Computed Effects of Substitutions in a Minibinder to a Two-Component Transcriptional Regulator from Megasphaera

Target, a two-component transcriptional regulator from Megasphaera: MRKKVIFRLVGGGIQVEEINHILFVESNGHVQQVHTVDGSMLETRQSLLAMLQTFETLAPGQFVSPGKGYIVNQSAIHIIKSEYIEVKGHKIPLAKRKYRQFQEDYFKFIFSKDA

Starting minibinder: SEEAEEAVDEALNRLRRSYQADMRILRRLLREAEGEEGGEEFARMLRRAMRRVRREAERAFEFLMEILRRLEAQQ

Folding the sequences together gives this model.
Amino acid sequence: MRKKVIFRLVGGGIQVEEINHILFVESNGHVQQVHTVDGSMLETRQSLLAMLQTFETLAPGQFVSPGKGYIVNQSAIHIIKSEYIEVKGHKIPLAKRKYRQFQEDYFKFIFSKDA
Amino acid sequence: SEEAEEAVDEALNRLRRSYQADMRILRRLLREAEGEEGGEEFARMLRRAMRRVRREAERAFEFLMEILRRLEAQQ
């Protein structure tokens, strides 16, 4: 069964997304920009912390923060480098001191996904 | 050395890509087998293959990470 996330949109209203369609979230000033698989983007004032907690409840281990201002869907990662993570052409900053632990956690995630 | 660490990182990236590609194929075949009447024996074979592929990738990952730890400890 695919889990769904409800976002409260800037400007009013809601948008329902399947959890697996979320690629990454980026803070931009006072709003969070949620990027989805179809290339679209929605904006919400929900905090990154609140969203990460929701994502963890719905899809344990799938969403992580590689650094301040970002949440990433580990299923959407194409490349992990020492300074960034690449998701569908976007480079998301990765703190150098977190690189090895992030890499290890990522591999544990991809292996657990097929258990 | 940094060159040695980069080589191991590249090996890790290649391991990930190969594993994900193999699993994508096996998952597709498994879905087809589960959707066919009389396909359960093939589906069981595919599930065993997927477990084997995962275990082999996990062992390779652990080995590469141990190499990285030893290289970093030389620093």

All structures and binding outcomes described here were computed; none was measured in a laboratory.

Trial 1. Three substitutions were made together: Arg27 to His in helix 1, and Arg54 to Leu and Ala57 to Tyr in helix 2. Computed binding was essentially unchanged, and the parent sequence was kept. Arg27 had formed a salt bridge with the target's Asp114, which His27 replaced with a hydrogen bond. Leu54 still lay against the target's Phe111 and also reached Ala115, while Tyr57 kept the Phe111 contact of the alanine. The similar contacts before and after are consistent with the level result.

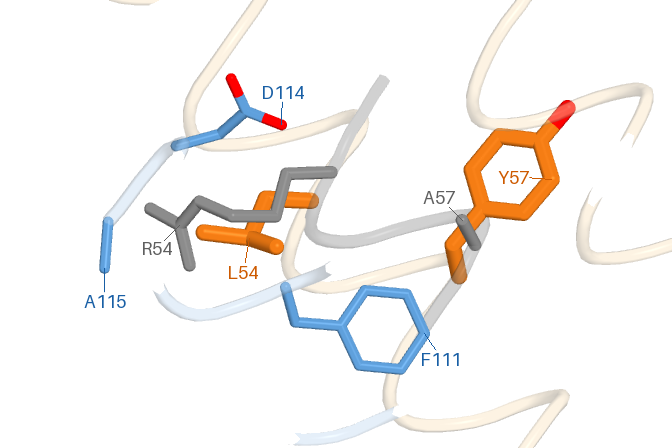
Close-up of Arg54 to Leu and Ala57 to Tyr beside the target's Phe111, Asp114 and Ala115, with the old side chains gray, the new ones orange and the target's residues blue. Each close-up shows one of several predicted models, with close polar atoms joined by dashes; the discussion ignores those that don't recur across predictions.

Trial 2. Arg16 to Met and Tyr19 to Lys, both in helix 1, were introduced together. The pair is expected to be a weaker binder than the parent sequence, which was retained. Arg16 had hydrogen-bonded to the backbone of the target's His78 and rested on Tyr106 and Phe107; Met16 kept only the latter two contacts. Tyr19 had covered the target's Ile110 and Phe111 and hydrogen-bonded to Asp114, whereas Lys19 touched Phe111 alone. The binder's Arg27 also lost its salt bridge with Asp114. A likely reason is that a charged lysine suits this greasy surface less well than an aromatic ring, though the two changes were not separated.

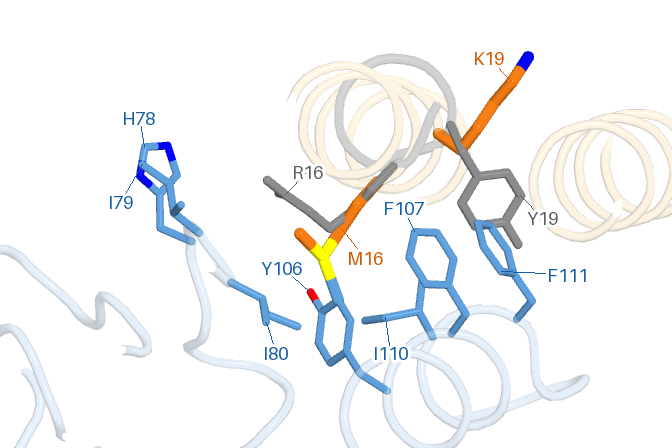
Close-up of Arg16 to Met and Tyr19 to Lys, with the target's His78, Ile79, Ile80, Tyr106, Phe107, Ile110 and Phe111.

Trial 3. Arg17 to Lys in helix 1 was combined with Met65 to Phe in helix 2. By the score this design was superior, and both substitutions were carried forward into a new parent sequence. Residue 17 had no steady target contact in either form. Met65 had made only marginal contact with the target's Arg100 and Gln103, while Phe65 lay firmly against both and against Glu104. Elsewhere, the binder's Arg69 gained a salt bridge with Glu104, and Arg54 reached Asp114 and Ala115. The larger aromatic side chain probably helped by covering more of the target, but the trial did not isolate it.

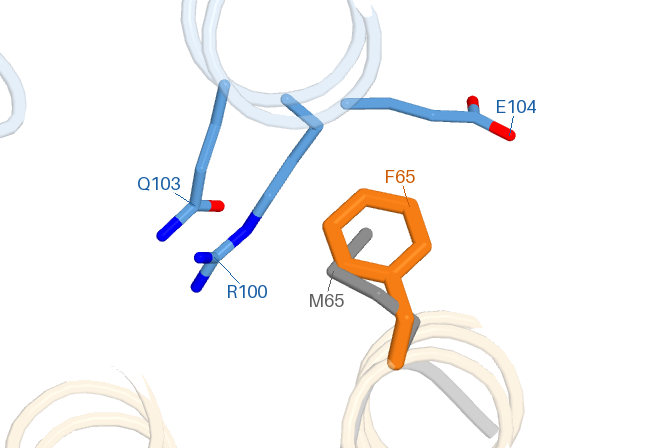
Close-up of Met65 to Phe beside the target's Arg100, Gln103 and Glu104.

Trial 4. The single substitution Met23 to His was made in helix 1. It is computed to be unfavorable, and the parent sequence stayed as it was. Both methionine and histidine rested on the target's Asp114, so the direct contact survived. The recorded loss was nearby, where the binder's Arg27 no longer formed its salt bridge with Asp114. That missing charge pair may account for the decline.

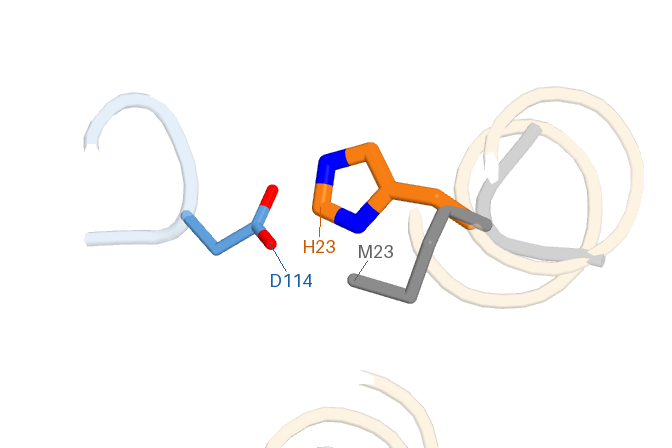
Close-up of Met23 to His beside the target's Asp114.

Trial 5. Leu68 to Ala, in helix 2, was tested alone. The change is expected to give a stronger binder, and Ala68 entered the parent sequence. Leu68 had lain against the target's Arg100, which the shorter alanine only grazed. The binder's Arg54 also lost its contacts with Asp114 and Ala115, and Arg69 its salt bridge with Glu104. The contacts do not explain this gain, since the modelled interface lost interactions and acquired none.

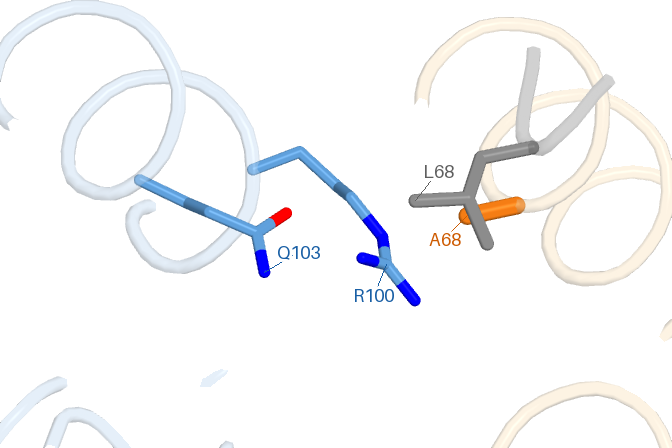
Close-up of Leu68 to Ala beside the target's Arg100 and Gln103.

Trial 6. Two helix 2 substitutions, Glu58 to Gln and Phe61 to Ala, were made together. Computed binding went down, and neither was kept. Gln58 retained the contact of Glu58 with the target's Phe111. Phe61 had covered the target's Glu104, Phe107 and Phe111; Ala61 still met the two phenylalanines but not Glu104. The binder's Glu5 lost its salt bridge with Arg100, although Arg69 regained one with Glu104 and Phe65 reached Phe107. The smaller hydrophobic surface at position 61 plausibly contributed.

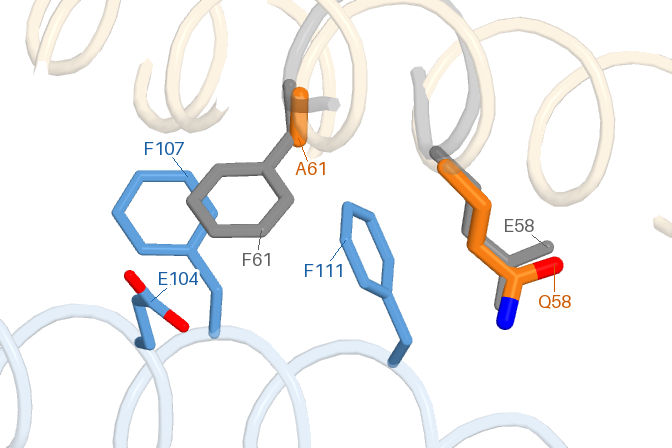
Close-up of Phe61 to Ala and Glu58 to Gln beside the target's Glu104, Phe107 and Phe111.

Trial 7. Arg16 to Ala and Gln20 to Leu in helix 1 were joined by Arg54 to Lys in helix 2. The set is computed to be favorable, and all three substitutions passed into the parent sequence. Ala16 gave up the hydrogen bond of Arg16 to the backbone of the target's His78 and its contact with Tyr106, keeping Phe107. Leu20 rested on Ile110, as Gln20 had. Lys54 stayed on Phe111 and added a hydrogen bond to its backbone. The binder's Asn13 gained a hydrogen bond to the backbone of Ile80, and Leu15 settled on Phe107. Leucine's greasier match to Ile110 may have helped, but the gain belongs to the set.

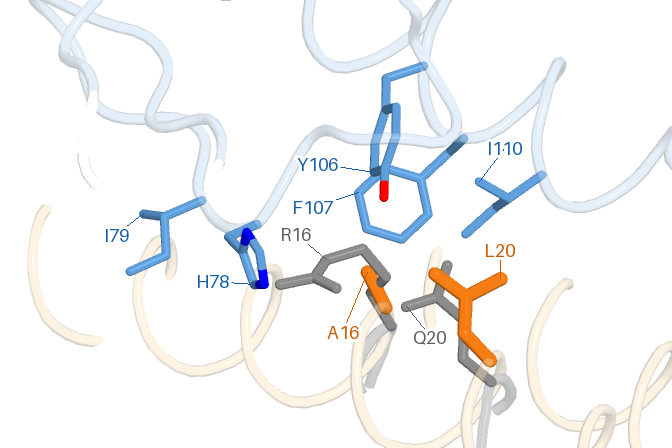
Close-up of Arg16 to Ala and Gln20 to Leu, with the target's His78, Ile79, Tyr106, Phe107 and Ile110.

Trial 8. Asn13 to Gln was made alone in helix 1. Computed binding held level with the parent sequence, which was not altered. Both side chains lay against the target's Ile79 and hydrogen-bonded to the backbone of Ile80. Asparagine and glutamine carry the same amide group, which probably explains why the exchange mattered so little.

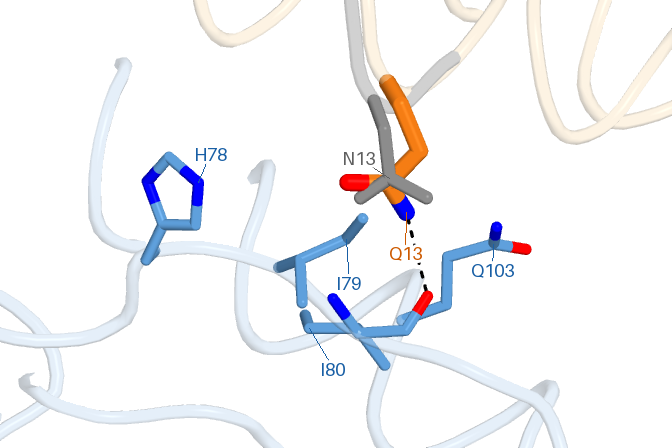
Close-up of Asn13 to Gln, with the target's His78, Ile79, Ile80 and Gln103.

Trial 9. Leu12 to Ile and Arg27 to Glu in helix 1 were combined with Ala68 to Arg in helix 2. This design is expected to be a far weaker binder, and the parent sequence stood. Leu12 had rested on the target's Phe107, while Ile12 only brushed Gln103. Residue 27 went from marginal contact with Lys113 and Asp114 to none. Arg68 gained a hydrogen bond to Gln103 and a salt bridge with Glu104, but it also sat close to the target's Arg100. Repulsion between these like charges may have contributed. The whole binder shifted, so no single substitution can be blamed.

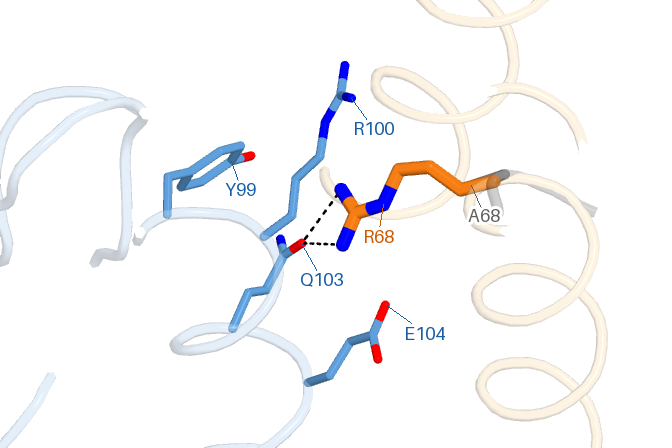
Close-up of Ala68 to Arg near the target's Tyr99, Arg100, Gln103 and Glu104, with the old binder laid onto the new pose.

Trial 10. Ala16 to Ile and Tyr19 to Phe were made together in helix 1. The pair was inferior by the score and was not carried forward. Ala16 had touched only the target's Phe107; Ile16 met Phe107, Ile110 and Phe111. Phe19 kept the contacts of Tyr19 with Ile110 and Phe111. The binder's Leu15, however, came away from Phe107. The bulkier isoleucine may have displaced it, which would offset the added contacts.

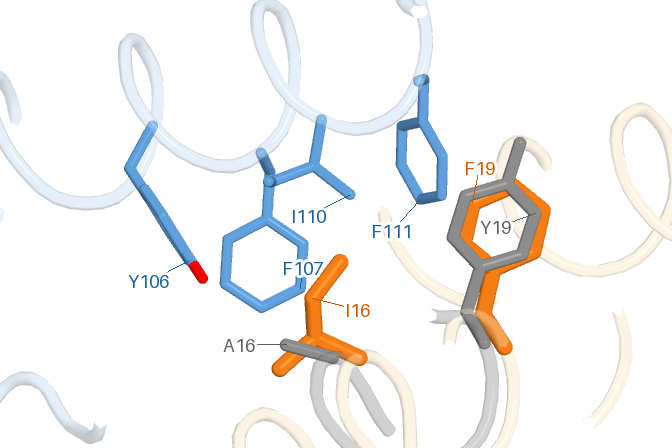
Close-up of Ala16 to Ile and Tyr19 to Phe, with the target's Tyr106, Phe107, Ile110 and Phe111.

Trial 11. Lys17 to Tyr in helix 1 and Ala68 to Tyr in helix 2 were introduced together. Computed binding went down sharply, leaving the parent sequence in place. Lys17 had rested on the target's His78, but Tyr17 found no steady partner. Tyr68 lay against Arg100, which Ala68 had only grazed, and the binder's Glu5 lost its salt bridge with that arginine. The added bulk at position 68 may have disturbed its surroundings, though the effects of the two tyrosines cannot be divided.

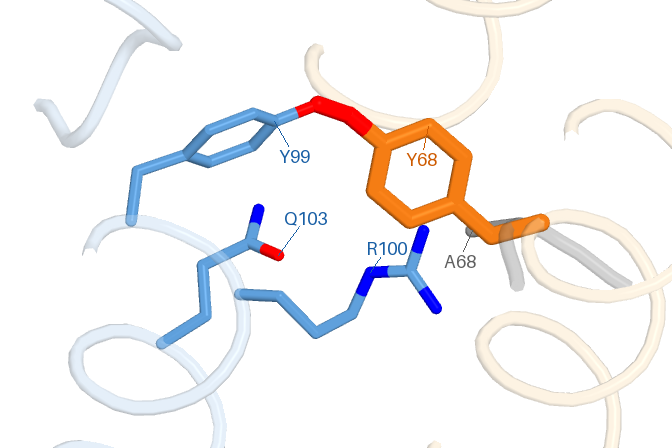
Close-up of Ala68 to Tyr, with the target's Tyr99, Arg100 and Gln103.

Trial 12. Lys17 to Arg, in helix 1, was tested alone. The score showed no meaningful difference, and lysine remained in the parent sequence. Either side chain rested on the target's His78. Both are long and positively charged, a likely reason for their equivalence.

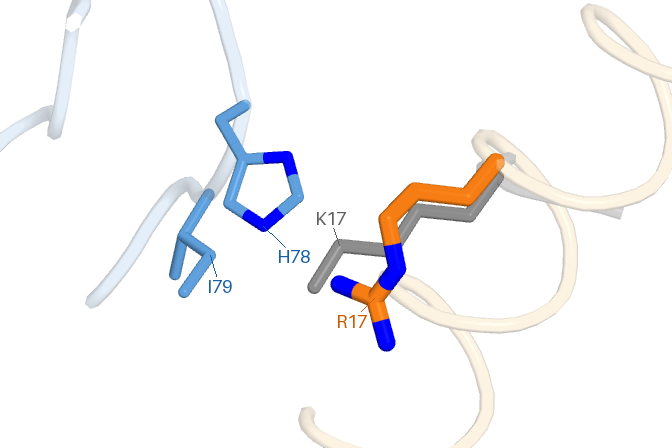
Close-up of Lys17 to Arg beside the target's His78 and Ile79.

Trial 13. Leu12 to Met in helix 1 was combined with Ala57 to Gly and Phe61 to His in helix 2. The combination is expected to be a weaker binder and was set aside. Met12 kept the target's Phe107 and added Gln103. Gly57 scarcely met Phe111, which Ala57 had contacted, and His61 held Phe107 and Phe111 but lost Glu104. Three other binder interactions disappeared: Glu5 with Arg100, Asp9 with Gln103, and Phe65 with Gln103. Reduced hydrophobic cover from helix 2 is a plausible cause.

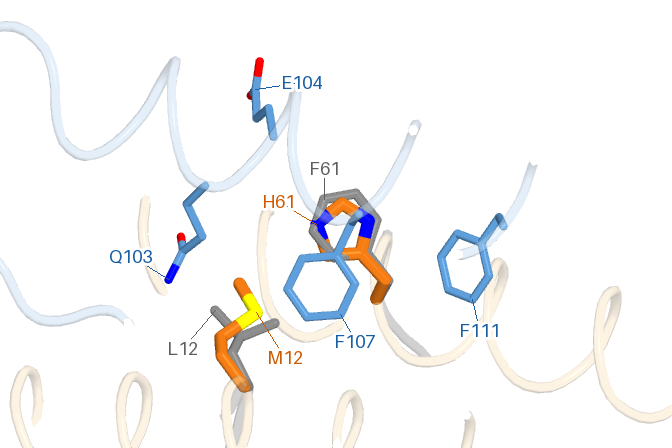
Close-up of Phe61 to His and Leu12 to Met, with the target's Gln103, Glu104, Phe107 and Phe111.

Trial 14. Asn13 to Glu and Ala16 to Ile in helix 1 accompanied Phe61 to Trp in helix 2. Together they are computed to be unfavorable, and the parent sequence was unchanged. Glu13 gained a salt bridge with the target's Lys81 but gave up Ile79 and the hydrogen bond to the backbone of Ile80. Ile16 added Ile110 to Phe107, and Trp61 added Lys108 to the contacts of Phe61. Meanwhile, the binder's Leu15 left Phe107 and Phe65 left Gln103. The larger side chains may have cost these neighbors their places.

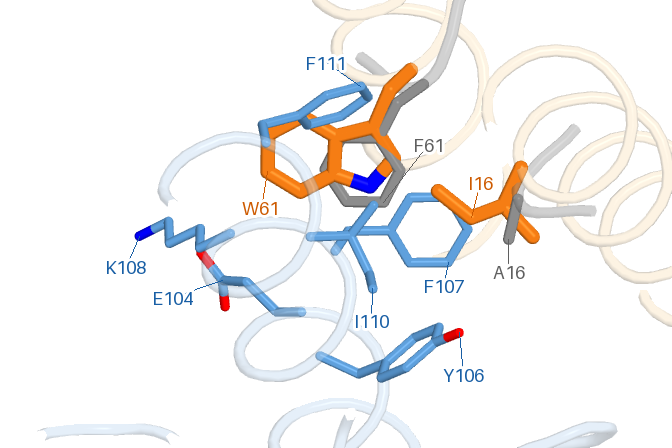
Close-up of Phe61 to Trp and Ala16 to Ile, with the target's Glu104, Tyr106, Phe107, Lys108, Ile110 and Phe111.

Trial 15. Glu5 to Ile and Lys17 to Arg were made together in helix 1. Computed binding was about equal to that of the parent sequence, which was kept. Glu5 had formed a salt bridge with the target's Arg100, while Ile5 hardly met it. Arg17 rested on His78, as lysine had. The salt bridge from position 5 therefore appears to add little to the prediction.

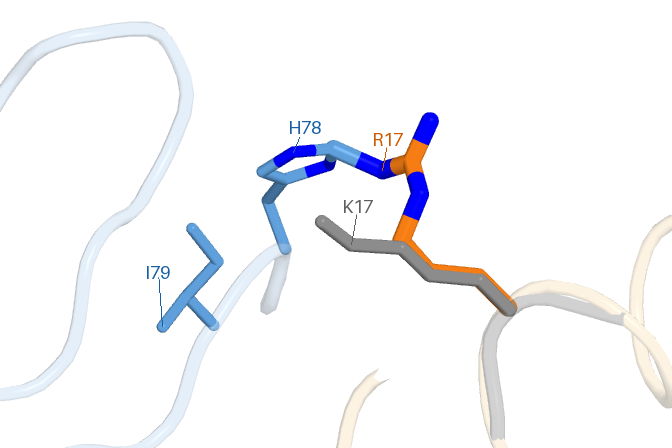
Close-up of Lys17 to Arg beside the target's His78 and Ile79.

Trial 16. Leu15 to Phe in helix 1 was joined by Glu58 to Gly and Ala68 to Asp in helix 2. The design was greatly inferior by the score, and none of the three was retained. In the parent sequence, Leu15 lay on the target's Phe107, Glu58 on Phe111, and Ala68 grazed Arg100. The new complex could not be placed reliably, so its contacts cannot explain the loss or assign it to one residue.

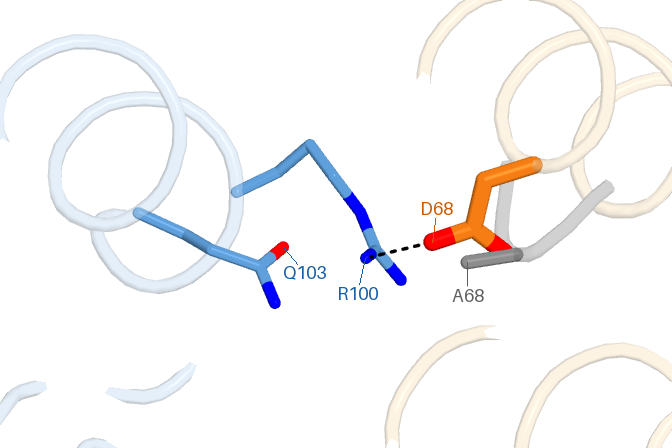
Close-up of Ala68 to Asp beside the target's Arg100 and Gln103.

Trial 17. Ala16 to Ile in helix 1 was paired with Glu58 to Thr in helix 2. This pair is expected to be a weaker binder, and the parent sequence persisted. Ile16 again spanned the target's Phe107, Ile110 and Phe111, while the binder's Leu15 again lost Phe107. Thr58 made only slight contact with Phe111, against which Glu58 had rested. Crowding by isoleucine remains a possible reason, with the shorter threonine another.

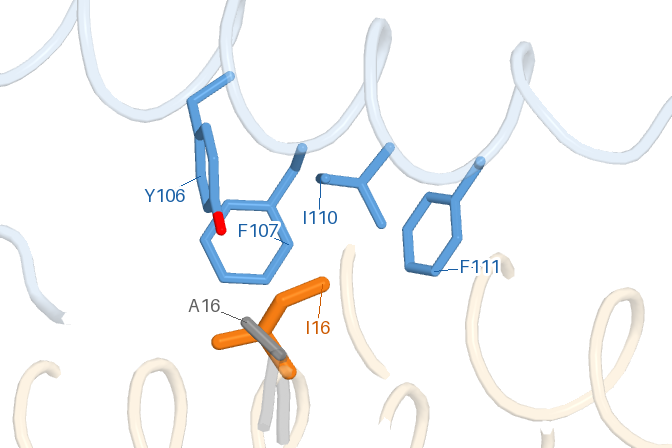
Close-up of Ala16 to Ile, with the target's Tyr106, Phe107, Ile110 and Phe111.

Trial 18. Glu5 to Ile and Glu10 to Asp were made together in helix 1. The score barely distinguished this design from the parent sequence, which was left as it stood. Ile5 lost the salt bridge with the target's Arg100. Asp10 gained one with Lys81, where Glu10 had no steady contact. The new charge pair may have balanced the lost one, or both may matter little.

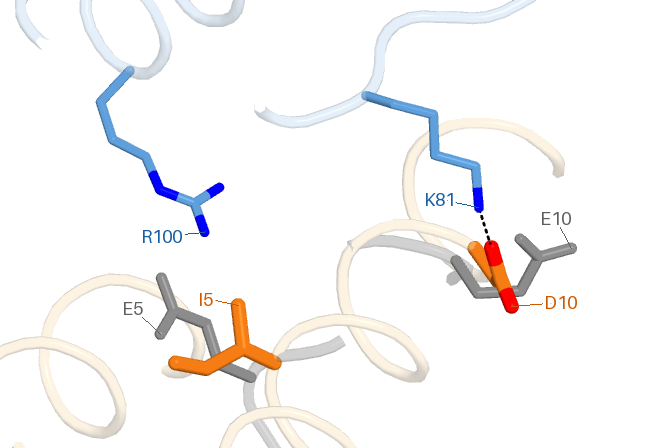
Close-up of Glu5 to Ile and Glu10 to Asp, with the target's Lys81 and Arg100.

Trial 19. Tyr19 to Glu in helix 1 was combined with Arg69 to Tyr in helix 2. Computed binding fell by a large margin, and neither substitution was adopted. Tyr19 had covered the target's Ile110 and Phe111, which Glu19 hardly met. Arg69 had made marginal contact with Arg100, and Tyr69 made none that was steady. A negative charge is a poor match for the greasy Ile110 and Phe111, which probably explains part of the loss.

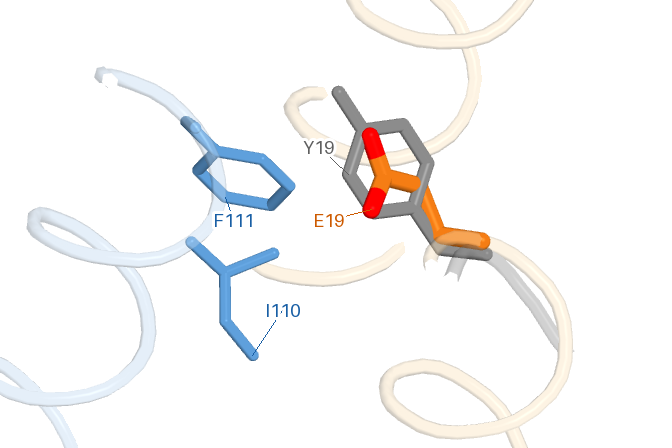
Close-up of Tyr19 to Glu beside the target's Ile110 and Phe111.

The best design overall was the parent sequence established in trial 7. It differs from the start by Arg16 to Ala, Arg17 to Lys, Gln20 to Leu, Arg54 to Lys, Met65 to Phe and Leu68 to Ala. It is predicted to bind far more strongly than the starting design, through an interface modelled with confidence.

Final minibinder: SEEAEEAVDEALNRLAKSYLADMRILRRLLREAEGEEGGEEFARMLRRAMRRVKREAERAFEFLFEIARRLEAQQ

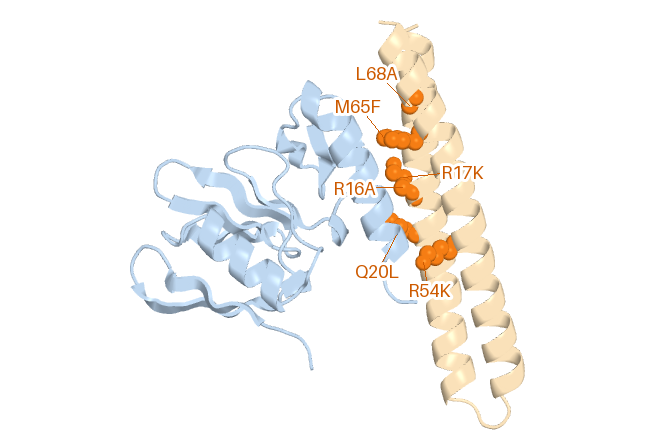
The whole final complex, with the target pale blue, the binder pale orange and the side chains that differ from the start shown as orange spheres.

The predictions favor a binder that covers the target's Phe107, Ile110 and Phe111 with hydrophobic and aromatic side chains. In helix 1, Leu12, Leu15, Tyr19 and Leu20 do this work; in helix 2, Phe61 does, with Ala57 and Glu58 also touching Phe111. Every replacement tried at Phe61 or Tyr19 appeared in a weaker design, though always alongside other changes. Phe65 appears to suit Arg100, Gln103 and Glu104, and Lys54 adds a hydrogen bond to the backbone of Phe111.

Small residues are favored at two positions. Ala68 has the clearest support, having improved the prediction alone; arginine, tyrosine and aspartate there all appeared in much weaker designs. At position 16, isoleucine accompanied a decline each time, along with the loss of Leu15 from Phe107.

Around the edge, polar and charged residues suffice. Asn13 or Gln13 can serve the backbone of Ile80, and Lys17 or Arg17 can rest on His78. Asp9 and Glu72 form salt bridges with Arg100 but were never varied, whereas Glu5 seems dispensable. The predictions advise against charge facing Ile110 and Phe111, a positive charge at position 68 near Arg100, and bulk at position 16.